Editing a nanobody against elongation factor 1-beta

The target was elongation factor 1-beta from the TACK group.

Target sequence: MGKVLVLVRLLPEDVETTPETLLERVKEKLPEIYEVLRHQAEPIAFGLQALRMIIAMPEEYIGGTNELEEILSQVQGVSQVDVLNVSRAL

Starting nanobody, numbered sequentially along the chain: QVQLQESGGGLVQAGGSLRLSCAASGTLTDMSVMGWYRQAPGKEREFVATILGEDYPNYADSVKGRFTISRDNAKNTVYLQMNSLKPEDTAVYYCAVDKEFRGRFDYWGQGTQVTVSS

A model of the two together, with the target as the first chain:
């Protein structure tokens, strides 16, 4: 029944790494228990754009967001992973 | 920055149906959450339903199976279809928006009265 919705922001390592490229790589690497529900580009500076995502995960998942953060940090072209909000779906 | 206008409230007999609408002004996205809360006299405001974008609804247990939330992003409007209404559903219904998915609703409408008679 319960899902947890996590708002994450991925910062790219350079201007050539676009939010669209990051999203493609994220979808290839994420286990199926995580579902990207929404995504949006966020302009930062000097042509850099971050990728913001709302990701659903099971509420009963014991590791919290730690595993998700680790997986996302290993996606090619990601320089930083920020968890901005964690919200239970009611 | 976001203004909300509810409509569709009124008086209805138990077992009947109503459809609430809430039009939002301002910029919302697929990452925004829109929803409905209600407050009966003497009670605290309670969660009814929310929707992320157009696809991801969530409901209070007390309304599951009877109420349906939907959203038309092109019209910046959220709807609440309320079927099989009970006197216990009598309340002022408020539209609310979490514009940036912050986990809280910063924008609220003025509310629309729903009265369900026995």
């Amino acid at each position: 029944m319960g899902k947890v919705l996590v708002l994450v922001r991925l910062l790219p390592e350079d201007v050539e790494t676009t939010p669209e490229t990051l999203l493609e790589r994220v979808k290839e690497k994420l286990p199926e228990i995580y579902e990207v529900l929404r995504h949006q580009a966020e302009p930062i500076a000097f042509g850099l754009q971050a990728l913001r995502m709302i990701i659903a995960m099971p509420e009963e998942y014991i590791g919290g967001t730690n595993e998700l953060e680790e997986i996302l940090s290993q996606v090619q072209g990601v320089s930083q992973v920020d968890v901005l909000n964690v919200s239970r779906a009611l | 920055q976001v203004q909300l206008q509810e409509s569709g409230g009124g008086l209805v007999q138990a077992g009947g149906s109503l459809r609430l609408s809430c039009a939002a002004s301002g910029t919302l996205t697929d990452m925004s959450v829109m929803g409905w809360y209600r407050q009966a006299p003497g009670k605290e405001r309670e969660f009814v339903a929310t929707i992320l974008g157009e696809d991801y609804p969530n409901y209070a247990d007390s309304v599951k199976g009877r109420f349906t939330i939907s959203r038309d992003n092109a019209k910046n409007t959220v709807y609440l279809q309320m079927n099989s209404l009970k006197p216990e559903d009598t309340a002022v219904y408020y539209c609310a928006v979490d514009k940036e998915f912050r986990g809280r609703f910063d924008y609220w409408g003025q509310g629309t009265q729903v009265t369900v008679s026995s």

All structures and binding effects described here were computed, and none were measured.

Variant 1. Arg102His, in the binder's CDR3 loop, left predicted binding about the same. Arginine had only grazed target Asn85, and histidine grazed both that residue and target Arg52. Neither side chain made a substantial contact, and the starting design remained the incumbent.

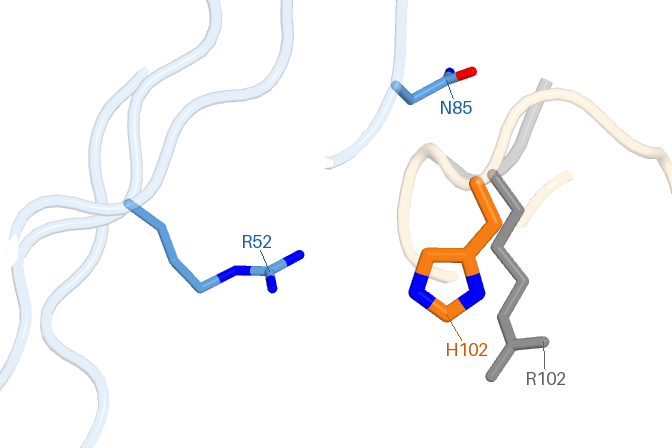
Arg102His, with the old side chain in gray, the new one in orange, and target Arg52 and Asn85 in blue. The close-ups each come from a single predicted structure, whose polar contacts are dashed; some don't hold up in repeat predictions, and the text doesn't count them.

Variant 2. Arg102Thr, at the same CDR3 position, gave a better predicted binder and was carried forward. Threonine brushed target Asn85 just as arginine had, so the contacts did not explain the gain. A short, branched side chain may have suited the shape of the loop.

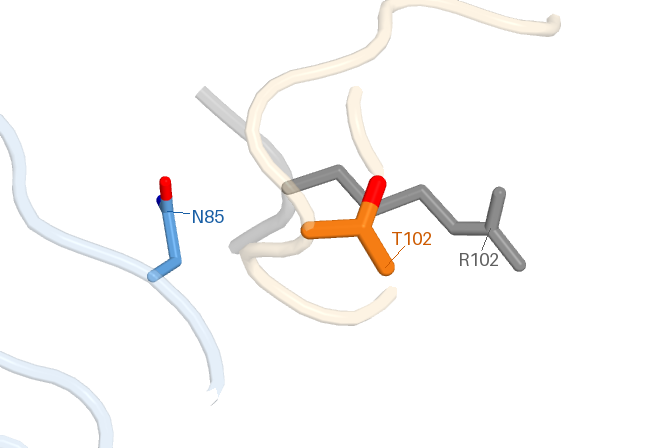
Arg102Thr beside target Asn85.

Variant 3. Thr102Asn had a neutral predicted effect, and threonine stayed. The marginal contact with target Asn85 persisted. Since asparagine matched threonine while histidine had only matched arginine, this position seemed to favor a small, uncharged polar residue.

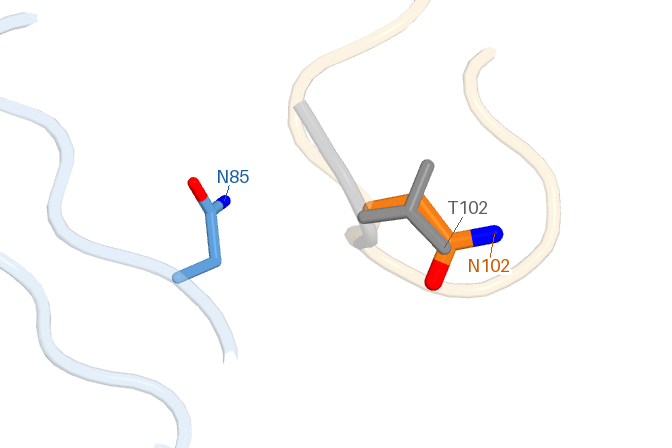
Thr102Asn with target Asn85.

Variant 4. Phe101Trp, also in CDR3, produced a poorer predicted binder. Phenylalanine had rested against Leu5, Leu7 and Ile54, a hydrophobic patch on the target's strands, while its backbone hydrogen-bonded to target Asn85. The tryptophan variant could not be placed reliably, so its contacts were unknown. The larger double ring may have fitted the patch less well.

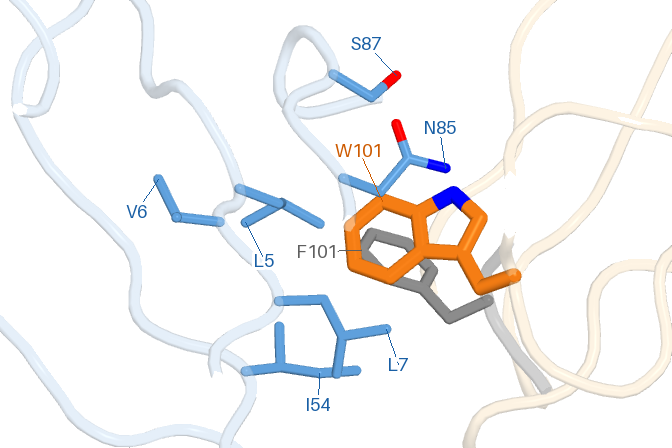
Phe101Trp among target Leu5, Leu7, Ile54, Asn85 and Ser87.

Variant 5. Glu54Asp shortened an acidic side chain in CDR2 and made little difference to predicted binding. Glutamate had made only glancing contact with target Arg38, whereas aspartate formed a salt bridge to it. However, binder Asp55 lost its own bridge to that arginine. One charge pair apparently substituted for another, and the edit was not kept.

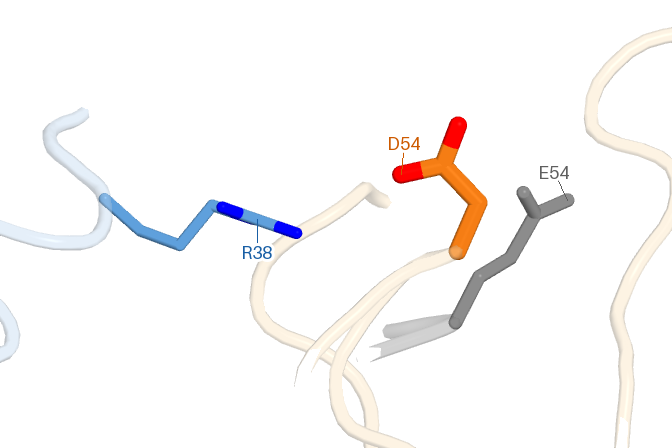
Glu54Asp next to target Arg38.

Variant 6. For Leu52Ile in CDR2, the predicted effect was negative. Leucine had leaned against target Ile54, but no dependable binding geometry emerged with isoleucine. The two side chains are alike in size and hydrophobicity, which suggested a problem of shape, perhaps because isoleucine branches closer to the backbone.

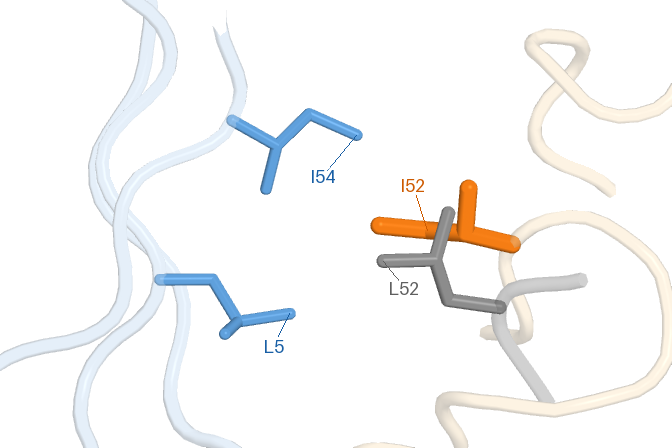
Leu52Ile with target Leu5 and Ile54.

Variant 7. Phe101Tyr added a hydroxyl to the CDR3 ring and made a far poorer predicted binder. Phenylalanine had covered target Leu5, Leu7 and Ile54, while the tyrosine complex was too uncertain to interpret. One plausible reason was the cost of burying a polar group among side chains that could offer it no hydrogen bond.

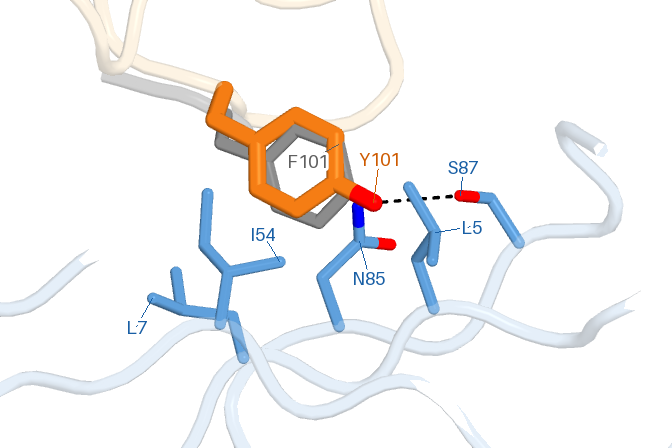
Phe101Tyr with target Leu5, Leu7, Ile54, Asn85 and Ser87.

Variant 8. The predicted effect of Gly103Glu, further along CDR3, was negative. Glycine had scarcely reached target Asn85, and glutamate both lay against target Ser87 and hydrogen-bonded to it. Elsewhere, though, the backbone hydrogen bond between binder Glu100 and target Arg52 disappeared. Glycine permits backbone shapes that other residues resist, so replacing it may have disturbed the loop at a cost greater than the local gain.

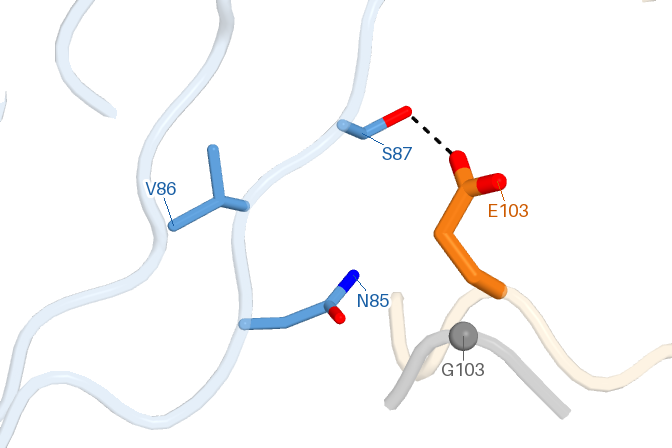
Gly103Glu alongside target Asn85, Val86 and Ser87.

Variant 9. With Phe101Met in CDR3, the nanobody was a poorer predicted binder than the incumbent. There was no trustworthy structure to compare with phenylalanine's seat on target Leu5, Leu7 and Ile54. Methionine is hydrophobic but flexible and has no flat ring, so hydrophobicity alone was probably insufficient here.

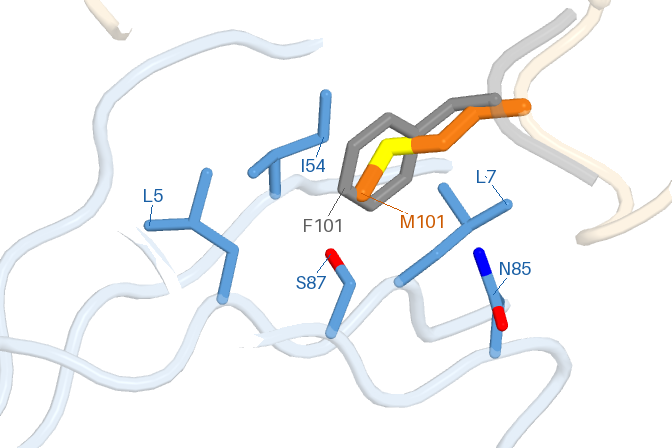
Phe101Met among target Leu5, Leu7, Ile54, Asn85 and Ser87.

Variant 10. Leu52Phe in CDR2 yielded a far better predicted binder, which became the incumbent with Thr102 retained. Leucine had engaged only target Ile54, but phenylalanine also reached target Leu5 and Arg38. Binder Tyr56 gained contact with target Leu5 and Ala89, and binder Pro57 formed a backbone-to-backbone hydrogen bond with target Leu90. The salt bridge from binder Asp55 to target Arg38 was lost. The ring appeared to fill space beside the hydrophobic patch and help the rest of CDR2 settle onto the target.

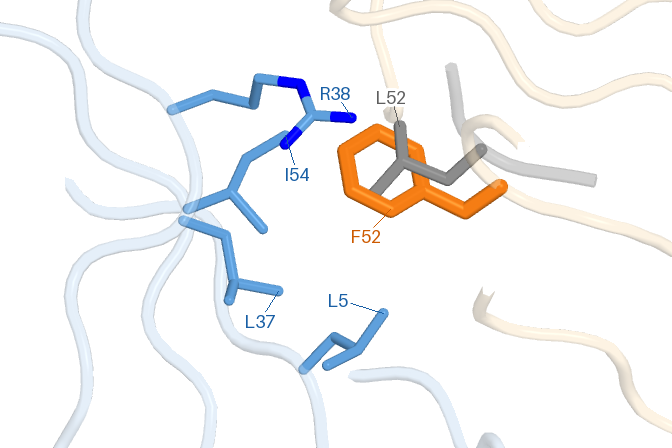
Leu52Phe with target Leu5, Leu37, Arg38 and Ile54.

Variant 11. Phe52Asn put a small polar residue at that position, and the predicted effect was strongly negative. The nanobody adopted a different pose. In place of the ring's contacts with target Leu5, Arg38 and Ile54, asparagine hydrogen-bonded to the backbone of target His39 and sat against target Gln40. These polar contacts apparently could not make up for the lost packing.

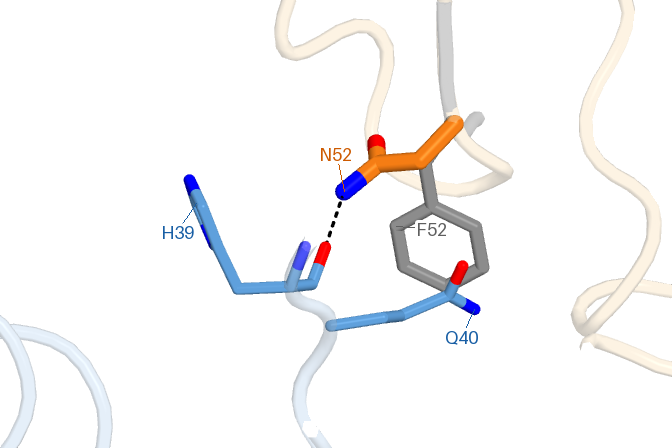
Phe52Asn near target His39 and Gln40, with the old binder overlaid on the new pose.

Variant 12. Predicted binding was essentially unchanged by Gly53Asp in CDR2. Aspartate formed a salt bridge with target Arg38, which glycine had only skimmed. Binder Met31 gained contact with target His39 and Arg52, as did binder Tyr56 with target Lys3. In exchange, binder Asp30 lost the salt bridge it made to target Arg38 in the incumbent, and binder Asn58 came away from target Arg88. Gains and losses seemed to cancel, and glycine stayed.

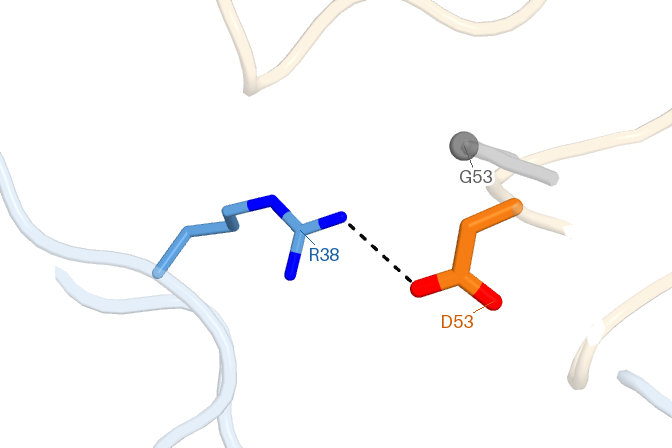
Gly53Asp beside target Arg38.

Variant 13. Tyr59Leu, at the end of CDR2, was neutral for predicted binding and was not carried forward. Tyrosine had rested on Leu90, the last residue of the target chain, while leucine found no consistent partner on the target. That side-chain contact probably contributed little.

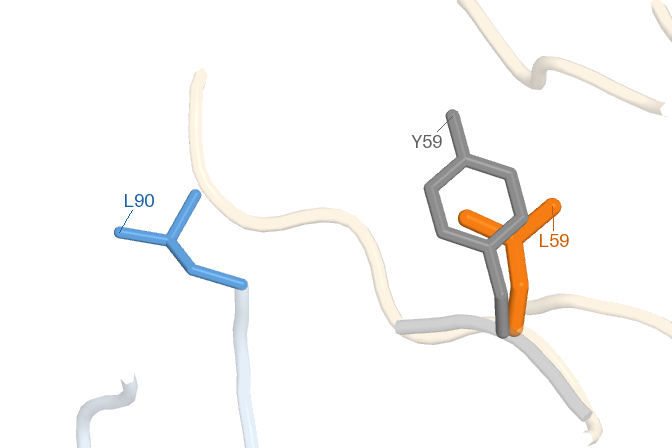
Tyr59Leu with target Leu90.

Variant 14. Met31Phe in CDR1 had a positive predicted effect and joined Phe52 and Thr102 in the incumbent. Methionine had lain against target Arg38 and Ile54. Phenylalanine kept those contacts and extended to target Leu7, His39, Gln40 and Arg52. Binder Phe101 also settled against target Asn85, although binder Asp30 lost its salt bridge to target Arg38. The broad ring likely suited a surface where hydrophobic residues met the carbon-rich stems of long polar side chains.

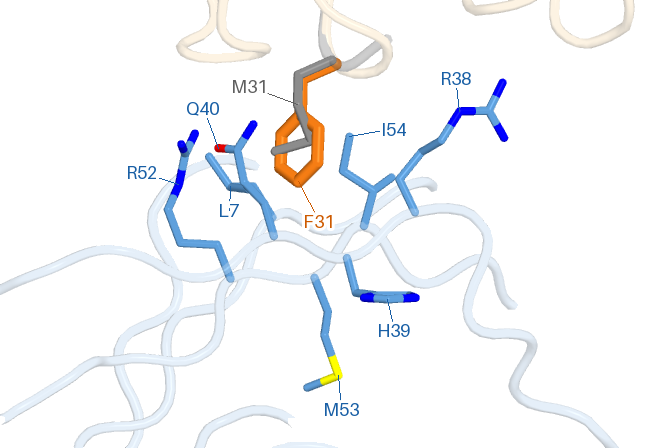
Met31Phe among target Leu7, Arg38, His39, Gln40, Arg52 and Ile54.

Variant 15. Phe52Leu restored the original CDR2 residue and gave a far poorer predicted binder. Phenylalanine had spanned target Leu5, Leu37, Arg38 and Ile54, of which leucine retained only Ile54. Binder Tyr56 also lost its packing against target Ala89, as did binder Phe101 against target Asn85. The new ring in CDR1 evidently did not make the one in CDR2 dispensable.

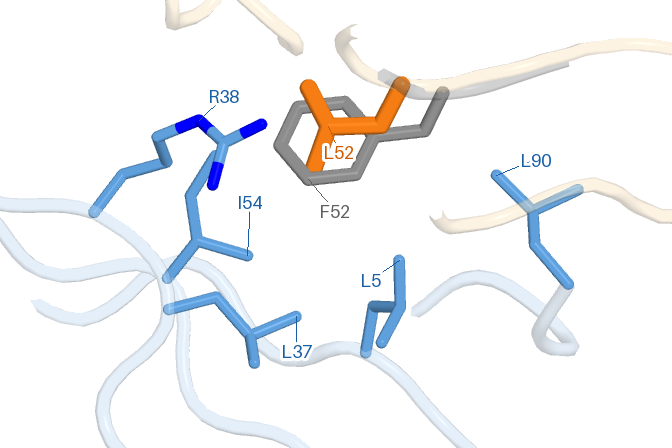
Phe52Leu with target Leu5, Leu37, Arg38, Ile54 and Leu90.

Variant 16. Gly103Thr in CDR3 had a negative predicted effect. Threonine pressed against target Asn85, which glycine had hardly met, but binder Phe101 lost its packing on that same residue. As with glutamate, a side chain here gained a contact while a nearby binder residue lost one, suggesting that the loop relied on glycine's small size or flexibility.

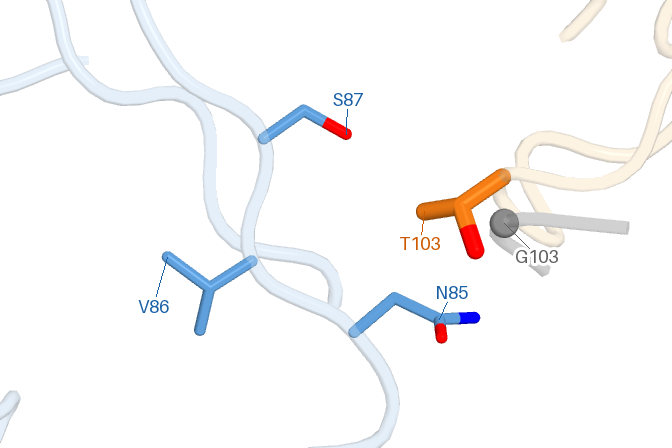
Gly103Thr alongside target Asn85, Val86 and Ser87.

Variant 17. Phe101Met, now tested with Phe31 and Phe52 in the binder, again made a poorer predicted binder. This time the structure could be interpreted. Methionine preserved the backbone hydrogen bond to target Asn85 and the contacts with target Leu5 and Ile54, but lacked the ring's packing against target Leu7, Asn85 and Ser87. That smaller footprint was the likely cause, and phenylalanine stayed.

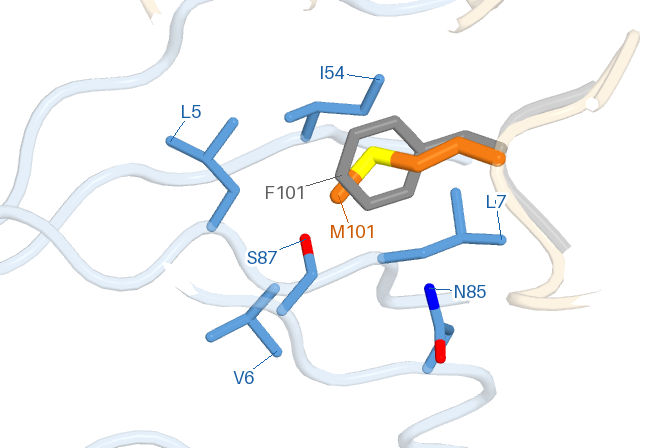
Phe101Met with target Leu5, Val6, Leu7, Ile54, Asn85 and Ser87.

The best design overall was variant 14, carrying Met31Phe, Leu52Phe and Arg102Thr. It was a far better predicted binder than the starting nanobody, and its interface was modelled with confidence.

Final sequence: QVQLQESGGGLVQAGGSLRLSCAASGTLTDFSVMGWYRQAPGKEREFVATIFGEDYPNYADSVKGRFTISRDNAKNTVYLQMNSLKPEDTAVYYCAVDKEFTGRFDYWGQGTQVTVSS

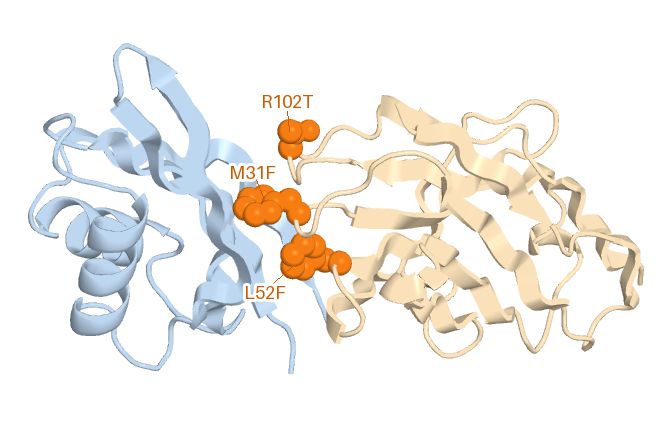
The whole final complex, with the target in pale blue, the binder in pale orange and the side chains that differ from the start as orange spheres.

Against this target, the predictions favored a phenylalanine from each CDR, at binder positions 31, 52 and 101, gathered around target Ile54 and together covering target Leu5 and Leu7. Binder Tyr56 extended that hydrophobic cover to target Leu37 and Ala89, and binder Asn58 lay against target Arg88. Hydrogen bonds involving the backbone linked binder Asp30, Pro57, Glu100 and Phe101 to target Arg38, Leu90, Arg52 and Asn85, respectively, and Glu100 also formed a salt bridge with its partner. Binder positions 30, 56, 57, 58 and 100 were never edited, so their side-chain preferences remained untested.

Within the binder's CDR3, the predictions also favored a small polar residue such as threonine or asparagine at 102, and glycine over glutamate or threonine at 103. New salt bridges to target Arg38 offered no predicted advantage, as each came with the loss of an existing one. The main choices to avoid were tryptophan, methionine and especially tyrosine at binder position 101, and leucine, isoleucine or asparagine at binder position 52. At both sites, the predictions favored phenylalanine's flat, nonpolar ring over every alternative tried.